Client: The target is a class I SAM-dependent methyltransferase from Hyphomicrobiales, an enzyme that moves a methyl group from S-adenosylmethionine to a substrate; the chain shown may be only one domain of it. The binder is a 73-residue minibinder.
Target sequence: MIITDAYCAQNRALHASNEHYGTSGKAWAPQVRALADWGRKAILDFGCGKATLARRLGPAYRVTNYDPCIEGLDATPEPHPVVVCGDVLEHVEPECLDAVLAELRRVTQEVGLFVVHLTAARKTLPDGRNAHLMQQPAEWWADALRVAGFAIESEQAGAHEAIFVVRPA
Starting binder: SRRNLSIRAVVLRRRRRRLDARGDGGSPSGALLARAIRAAESGDAKKVRRYVRRLRRPDRSRLSDDAYAFLLQ

Folding the sequences together gives this model.
């Protein structure tokens, strides 16, 4: 199970009430363009939210937008050469993390750009929980990615975020 | 920026691995990529740009236009 229905409902409520929720994808467009070298323009945006990455990349790139909580974007994604998962994993329910990581491993054919926020969100869910359900150090996330079958080609960890470039192990 | 430095190294290492897989790792382009990788890992963006600009065609053309532009930022 990737996500529960109850959590999807809360996530949708936060999206509806906050125009800036789910808009972080666009920040990674330069890095995604560089990683999509060799003419590999097919990109999966895993947990796309408001799909700002696709908008910023523009028509030269074929982006598949996937989000399990958004109607019309919730179809099981096909494998892609380039997979982006930015500011998603910290929002995943802890009981669903293994299934989400297995799905990410299944769809990532060549390279993944996975960005994880390490600390509390400014936003709160309708039920009162912090929107970042998991607040774990970069090394914890790195271990989880390795267990899921990724090799970490690059890790850049700061106080508040870790940026992973991964490939199938 | 700092976010870009580690990704520059990744892009260069991926290119170097493809060159090595074709048996071209000892070429002048292979040597330039090795120097550019070391510069990226040490955070020296000026050296990365200098070495990347010295890549000859066709090896320069084996990077996408977007990857080449990113490396020169």
């Amino acid at each position: 199970m990737i996500i529960t229905d109850a959590y999807c409902a809360q996530n949708r409520a936060l999206h509806a009430s906050n125009e800036h929720y789910g808009t972080s994808g666009k920040a990674w467009a330069p890095q995604v363009r560089a990683l999509a070298d060799w003419g590999r323009k097919a990109i999966l945006d895993f947990g796309c939210g408001k799909a700002t990455l696709a908008r910023r990349l523009g028509p030269a790139y074929r982006v598949t937008n996937y989000d399990p909580c958004i109607e019309g974007l919730d179809a099981t994604p096909e494998p892609h050469p380039v997979v982006v998962c930015g500011d998603v994993l910290e929002h995943v329910e802890p009981e669903c993390l293994d299934a989400v990581l297995a799905e990410l491993r299944r769809v990532t054919q060549e390279v993944g750009l996975f960005v994880v926020h390490l600390t509390a969100a400014r936003k709160t869910l309708p039920d009162g929980r912090n929107a970042h359900l998991m607040q774990q150090p970069a090394e914890w996330w790195a271990d989880a990615l390795r267990v899921a079958g990724f090799a970490i080609e690059s890790e850049q960890a700061g106080a508040h975020e870790a940026i992973f470039v991964v490939r199938p192990a | 920026s700092r976010r870009n430095l580690s990704i520059r190294a990744v892009v260069l290492r991926r290119r170097r691995r493809r060159l090595d897989a074709r048996g071209d790792g000892g070429s002048p382009s292979g040597a330039l990529l090795a120097r550019a990788i070391r510069a990226a890992e040490s955070g020296d963006a000026k050296k990365v740009r200098r070495y990347v600009r010295r890549l000859r065609r066709p090896d320069r053309s084996r990077l996408s236009d977007d990857a080449y532009a990113f490396l020169l930022q």
What does the site look like?

Consultant: It mixes greasy and charged surface. Target helices offer A27, W28, Q31, A34 and L35, a loop adds D37, W38, R40 and K41, and strands bring V111, E153 to Q156, I163, V165 and R167. The binder meets it with its first loop, helix 1 and helix 4. Everything here, from the structures to the effects on binding, is calculated rather than measured at the bench. Each change is made on the running best and is kept only if the prediction improves.

Client: Begin with R2D, in the binder's first loop. What does R2 do?

Consultant: Its backbone hydrogen-bonds to the target's Q156. R2D is predicted to be advantageous, so it joins the running best. D2 keeps the same backbone bond, so the contacts don't explain the gain.

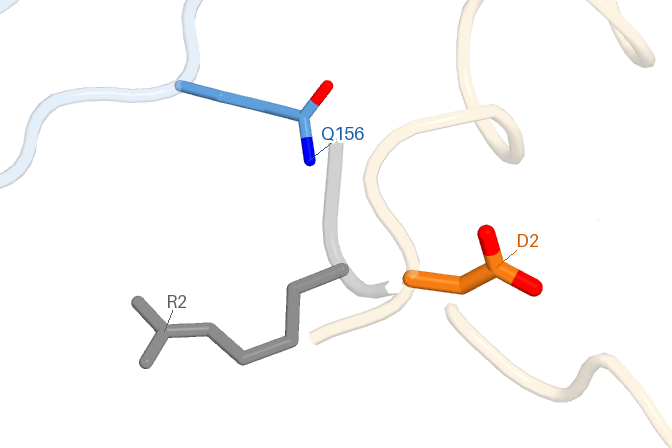
Close-up of R2D beside the target's Q156, with the old side chain in gray, the new one in orange and the target in blue. In every panel, a dashed line is a polar contact in that particular model; some don't hold up in repeat predictions, and the text doesn't count them.

Client: Next door, the round is R3P. What is at stake?

Consultant: R3 packs against the target's W28 and forms a salt bridge with its E161. The change is predicted to be damaging, and R3 stays. P3 rests on the target's I163 instead, while the binder's V10 leaves L35, V11 leaves W38 and R13 loses its salt bridge with E153. One likely factor is that proline has no charge to offer E161.

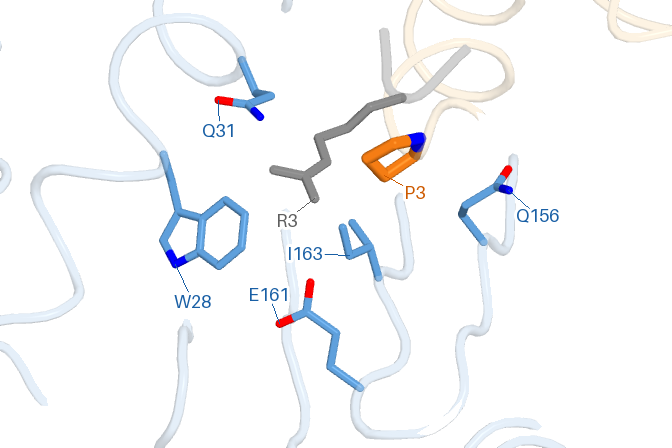
Close-up of R3P with the target's W28, Q31, Q156, E161 and I163.

Client: Then I7H, at the start of helix 1?

Consultant: I7 packs on the target's Q31 and L35. Histidine here is predicted to be highly damaging, so I7 remains. The model can't place the variant with confidence, so there are no new contacts to read. A polar ring is probably a poor partner for L35.

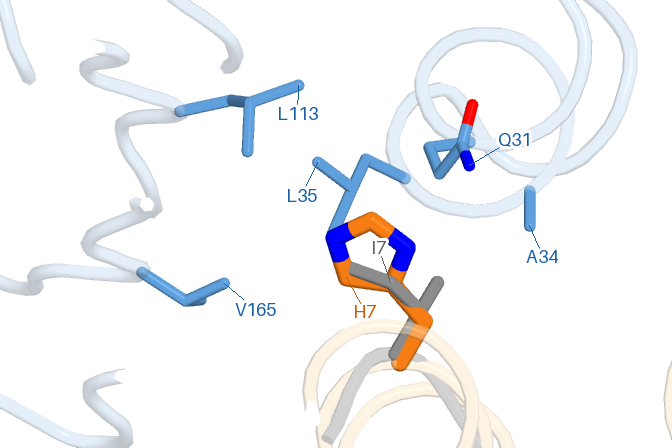
Close-up of I7H, laid onto the earlier design's pose, with the target's Q31, A34, L35, L113 and V165.

Client: V11F puts a large aromatic on the same helix. V11 already touches the target's W38, so does more bulk help?

Consultant: No: V11F is predicted to be damaging, and valine is retained. F11 still packs on W38, but its surroundings rearrange. V10 trades L35 for E153 and V165, and R13 hydrogen-bonds to the backbone of E153, while D2 loses its bond to Q156 and N4 its bond to Q31. Phenylalanine's extra size may be what disturbs these neighbours.

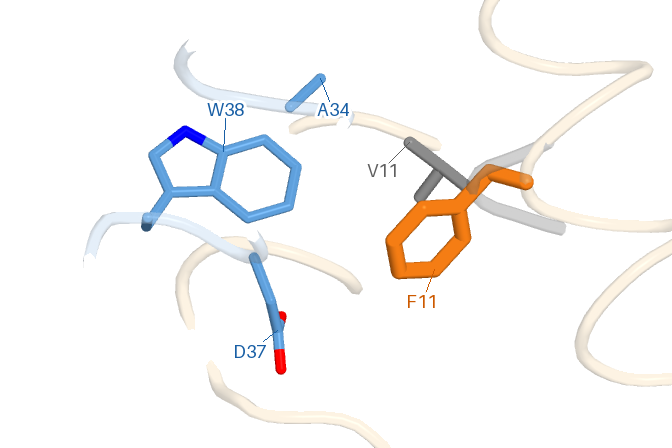
Close-up of V11F with the target's A34, D37 and W38.

Client: What about R13Y, further along helix 1?

Consultant: R13 packs on the target's E153 and pairs with it in a salt bridge. Replacing it with tyrosine is predicted to be highly damaging, so the arginine stays. No reliable placement emerges for Y13. Tyrosine carries no positive charge to answer E153, which is a plausible reason.

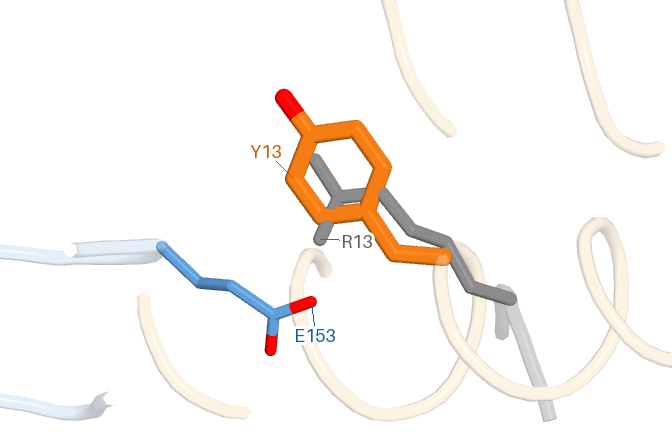
Close-up of R13Y with the target's E153.

Client: R15 also has an acidic partner, the target's D37. What if the round is R15L?

Consultant: R15L is predicted to be tolerated, with no real change either way, so it isn't carried forward. L15 has no lasting contact with the target, though the binder's R14 now packs on L35. The salt bridge to D37 seems to contribute little.

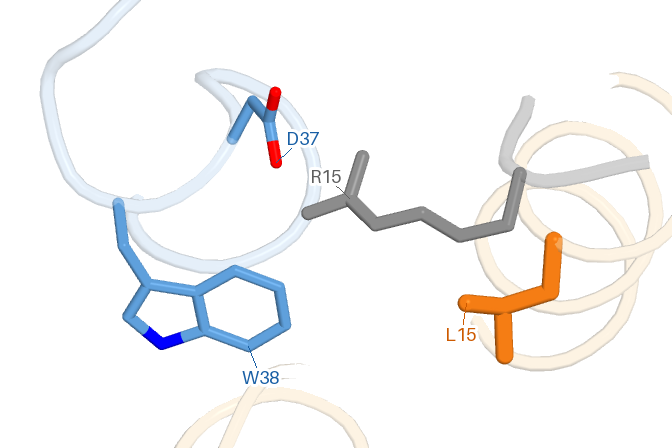
Close-up of R15L with the target's D37 and W38.

Client: And R15A, which removes the same salt bridge with a smaller side chain?

Consultant: That one is predicted to be advantageous, and A15 enters the running best beside D2. A15 makes no steady contact with the target either. This fits the idea that the bridge is dispensable, but the contacts don't show why alanine does better than leucine.

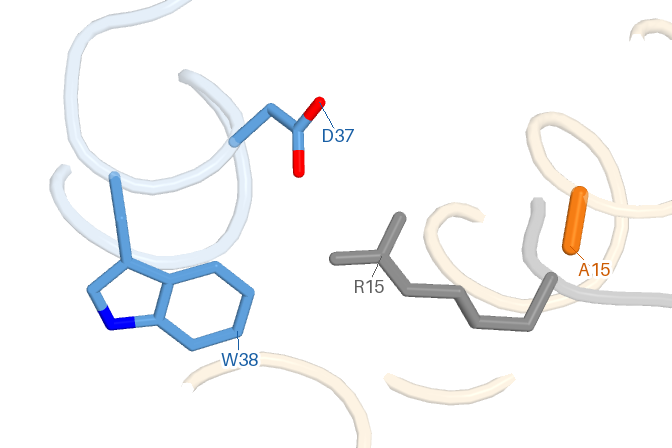
Close-up of R15A with the target's D37 and W38.

Client: Back in the first loop, S6 only grazes the target's S154 and V165. What does S6G do?

Consultant: It is predicted to be highly advantageous, and G6 is carried forward. The backbone of G6 now hydrogen-bonds to Q156, and the backbone of the binder's S61 does the same to W38. R14 also comes near the target's R167, a like charge. Glycine, having no side chain, may let the loop settle closer to the target.

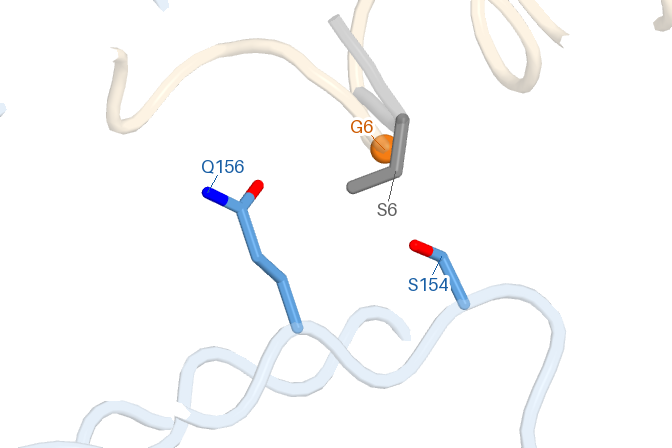
Close-up of S6G, with the old binder laid onto the new pose, and the target's S154 and Q156.

Client: R17D reverses a charge on helix 1. What surrounds R17?

Consultant: It has a salt bridge with the target's E153 but also sits near R167, a like charge. The swap is predicted to be tolerated, roughly level with the running best, which keeps R17. D17 holds no steady contact; elsewhere R18 and the backbone of S61 let go of W38, and S64 leaves D37. Losing both an attraction and a repulsion might roughly cancel out.

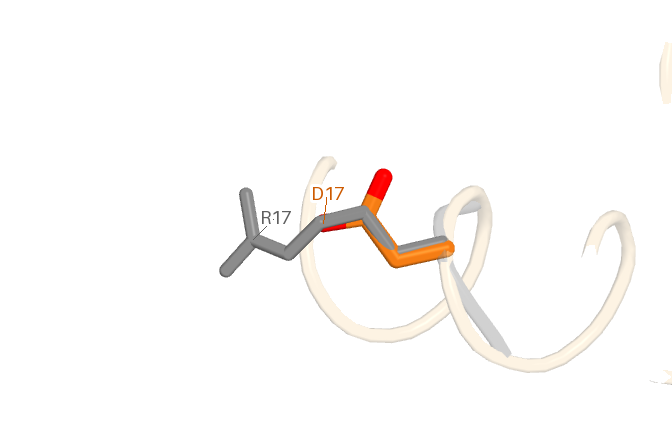
Close-up of R17D, with the old binder laid onto the new pose and no target residue near enough to be drawn.

Client: L63N is in a loop far along the chain, where L63 has only a marginal contact with the target's W38. Does it matter?

Consultant: It is predicted to be highly damaging, so L63 stays. The variant has no dependable pose. So slight a contact doesn't explain so large a loss; perhaps this greasy leucine supports the binder's own fold.

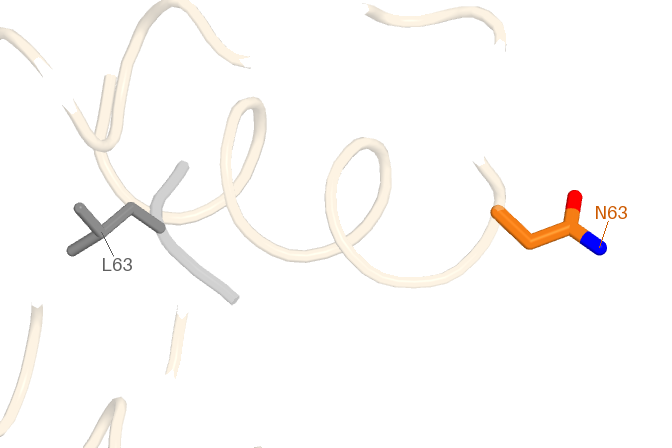
Close-up of L63N, laid onto the earlier design's pose, with no target residue near enough to be drawn.

Client: V10 packs on the target's E153 and V165. Could V10K gain a salt bridge there?

Consultant: It does gain one with E153, and K10 packs on V111, yet the change is predicted to be highly damaging. V10 is kept. The whole pose shifts: V11 reaches W38 and R14 picks up A34's backbone and D37, but R3 leaves I163 and L5 loses both its backbone bond to Q156 and its packing there. Placing a charge among greasy valines probably costs more than the bridge returns.

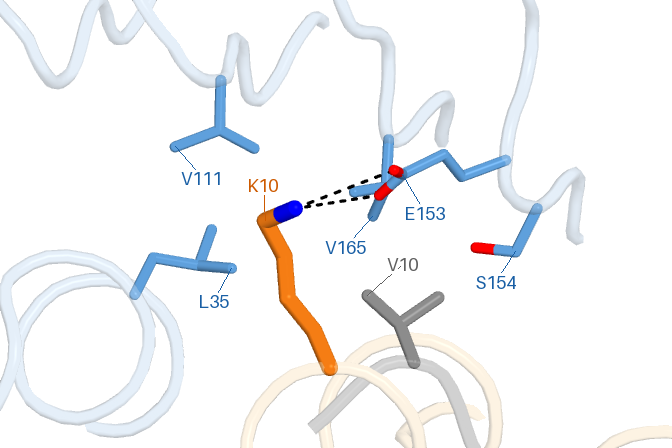
Close-up of V10K with the target's L35, V111, E153, S154 and V165.

Client: Now helix 4, and F70Y. It adds a single hydroxyl to a ring that packs on the target's P30, Q31 and A34.

Consultant: It is predicted to be damaging, so F70 remains. Y70 packs on A34 and W38, while R3 leaves W28, N4 loses its bond to Q31 and L5 its backbone bond to Q156. The added polar group may suit this greasy spot poorly.

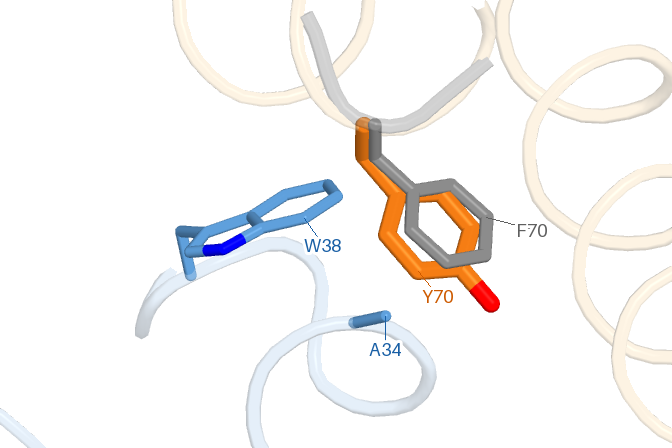
Close-up of F70Y, with the old binder laid onto the new pose, and the target's A34 and W38.

Client: Y68F does the reverse nearby, removing a hydroxyl. Does Y68 touch the target?

Consultant: Not steadily, and neither does F68. Even so, Y68F is predicted to be advantageous and joins the running best. The pose shifts: R3 gives up E161 and I163 to hydrogen-bond to A27's backbone and pack on Q31, and L5's backbone bond moves from Q156 to S154. How a residue without contacts brings this about isn't clear from the model.

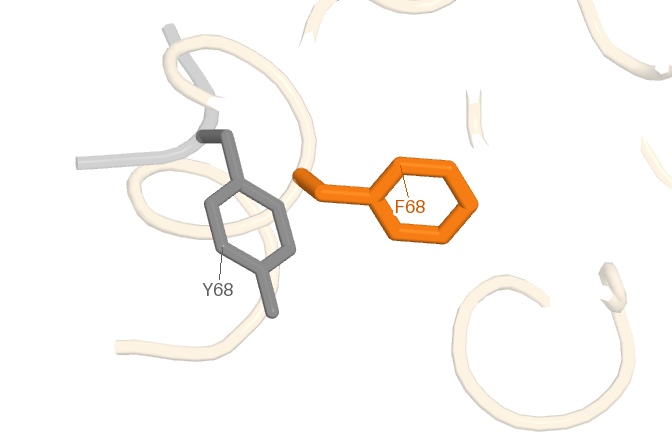
Close-up of Y68F, with no target residue near enough to be drawn.

Client: On that background, I7V is a mild trim. I7 still packs on the target's Q31 and L35, so is valine enough?

Consultant: It is predicted to be damaging, and isoleucine holds its place. V7 touches the same two residues, but R3 returns to E161 and I163, losing A27's backbone and Q31, and L5 loses its bond to S154. Valine is smaller and probably fills the space less well.

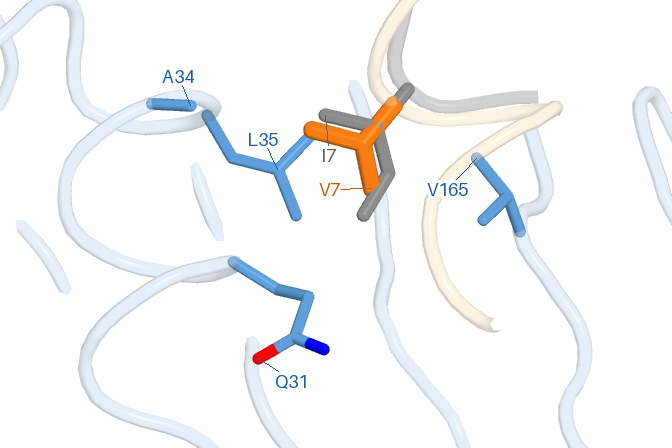
Close-up of I7V with the target's Q31, A34, L35 and V165.

Client: F70Y deserves another look, since F70 now packs on the target's A34 and W38. Does the new background change the answer?

Consultant: The direction holds and the size grows: it is predicted to be highly damaging, so F70 stays. Y70 keeps both contacts and I7 gains V165, but R3 loses A27's backbone, W28 and Q31. The hydroxyl again looks like the likely burden.

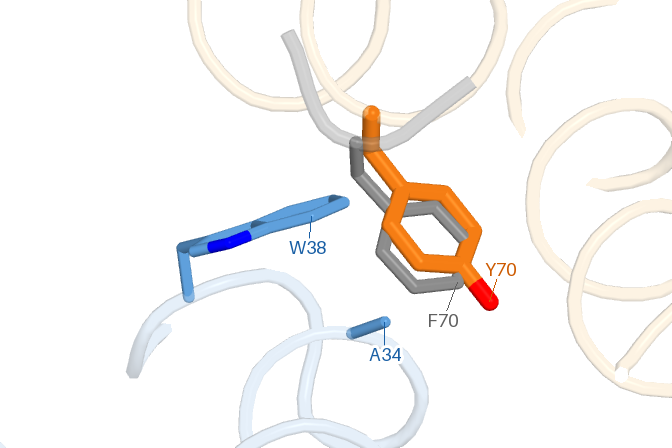
Close-up of F70Y on the later background, with the target's A34 and W38.

Client: A67 also packs on the target's W38. Would a larger ring, A67F, hold it better?

Consultant: A67F is predicted to be tolerated, about equal to the running best, so A67 stays. F67 only skims W38, so the extra size seems to buy no extra contact.

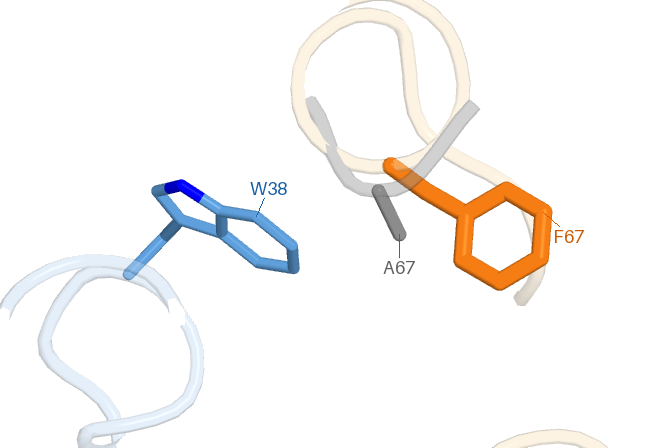
Close-up of A67F with the target's W38.

Client: Where does that leave the design?

Consultant: The overall best carries R2D/S6G/R15A/Y68F and is predicted to be highly advantageous over the start.
Final binder: SDRNLGIRAVVLRRARRRLDARGDGGSPSGALLARAIRAAESGDAKKVRRYVRRLRRPDRSRLSDDAFAFLLQ

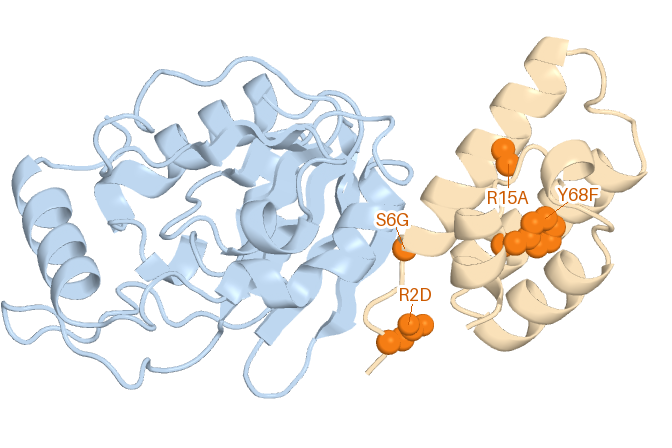
The whole final complex, with the target in pale blue, the binder in pale orange and the changed side chains as orange spheres.

Client: So what does this target want from a binder?

Consultant: The predictions favor a greasy core with selected charges around it. At position 7 they prefer isoleucine to valine or histidine, against Q31 and L35. Position 10 should stay greasy, as lysine fails there even with a salt bridge. Position 11 suits valine better than bulky phenylalanine, and position 70 wants a phenylalanine without a hydroxyl, against A34 and W38.

Among the charges, R13 facing E153 looks worth keeping, though only tyrosine is tested against it. R3 is favored over proline. R14 and R18 reach the A34 to K41 stretch in the final model, but neither is tested. Not every salt bridge pays: R15 does better as alanine, and R17 can become aspartate at little predicted cost.

In the first loop, glycine at 6 and aspartate at 2 are favored, the latter for no visible reason. L63 and F68 matter in the predictions despite little or no contact, so it is wise not to judge a residue by its contacts alone. The main things to avoid are polar or charged groups in the greasy core, and extra bulk at position 11. Whether any of these designs truly binds remains unknown.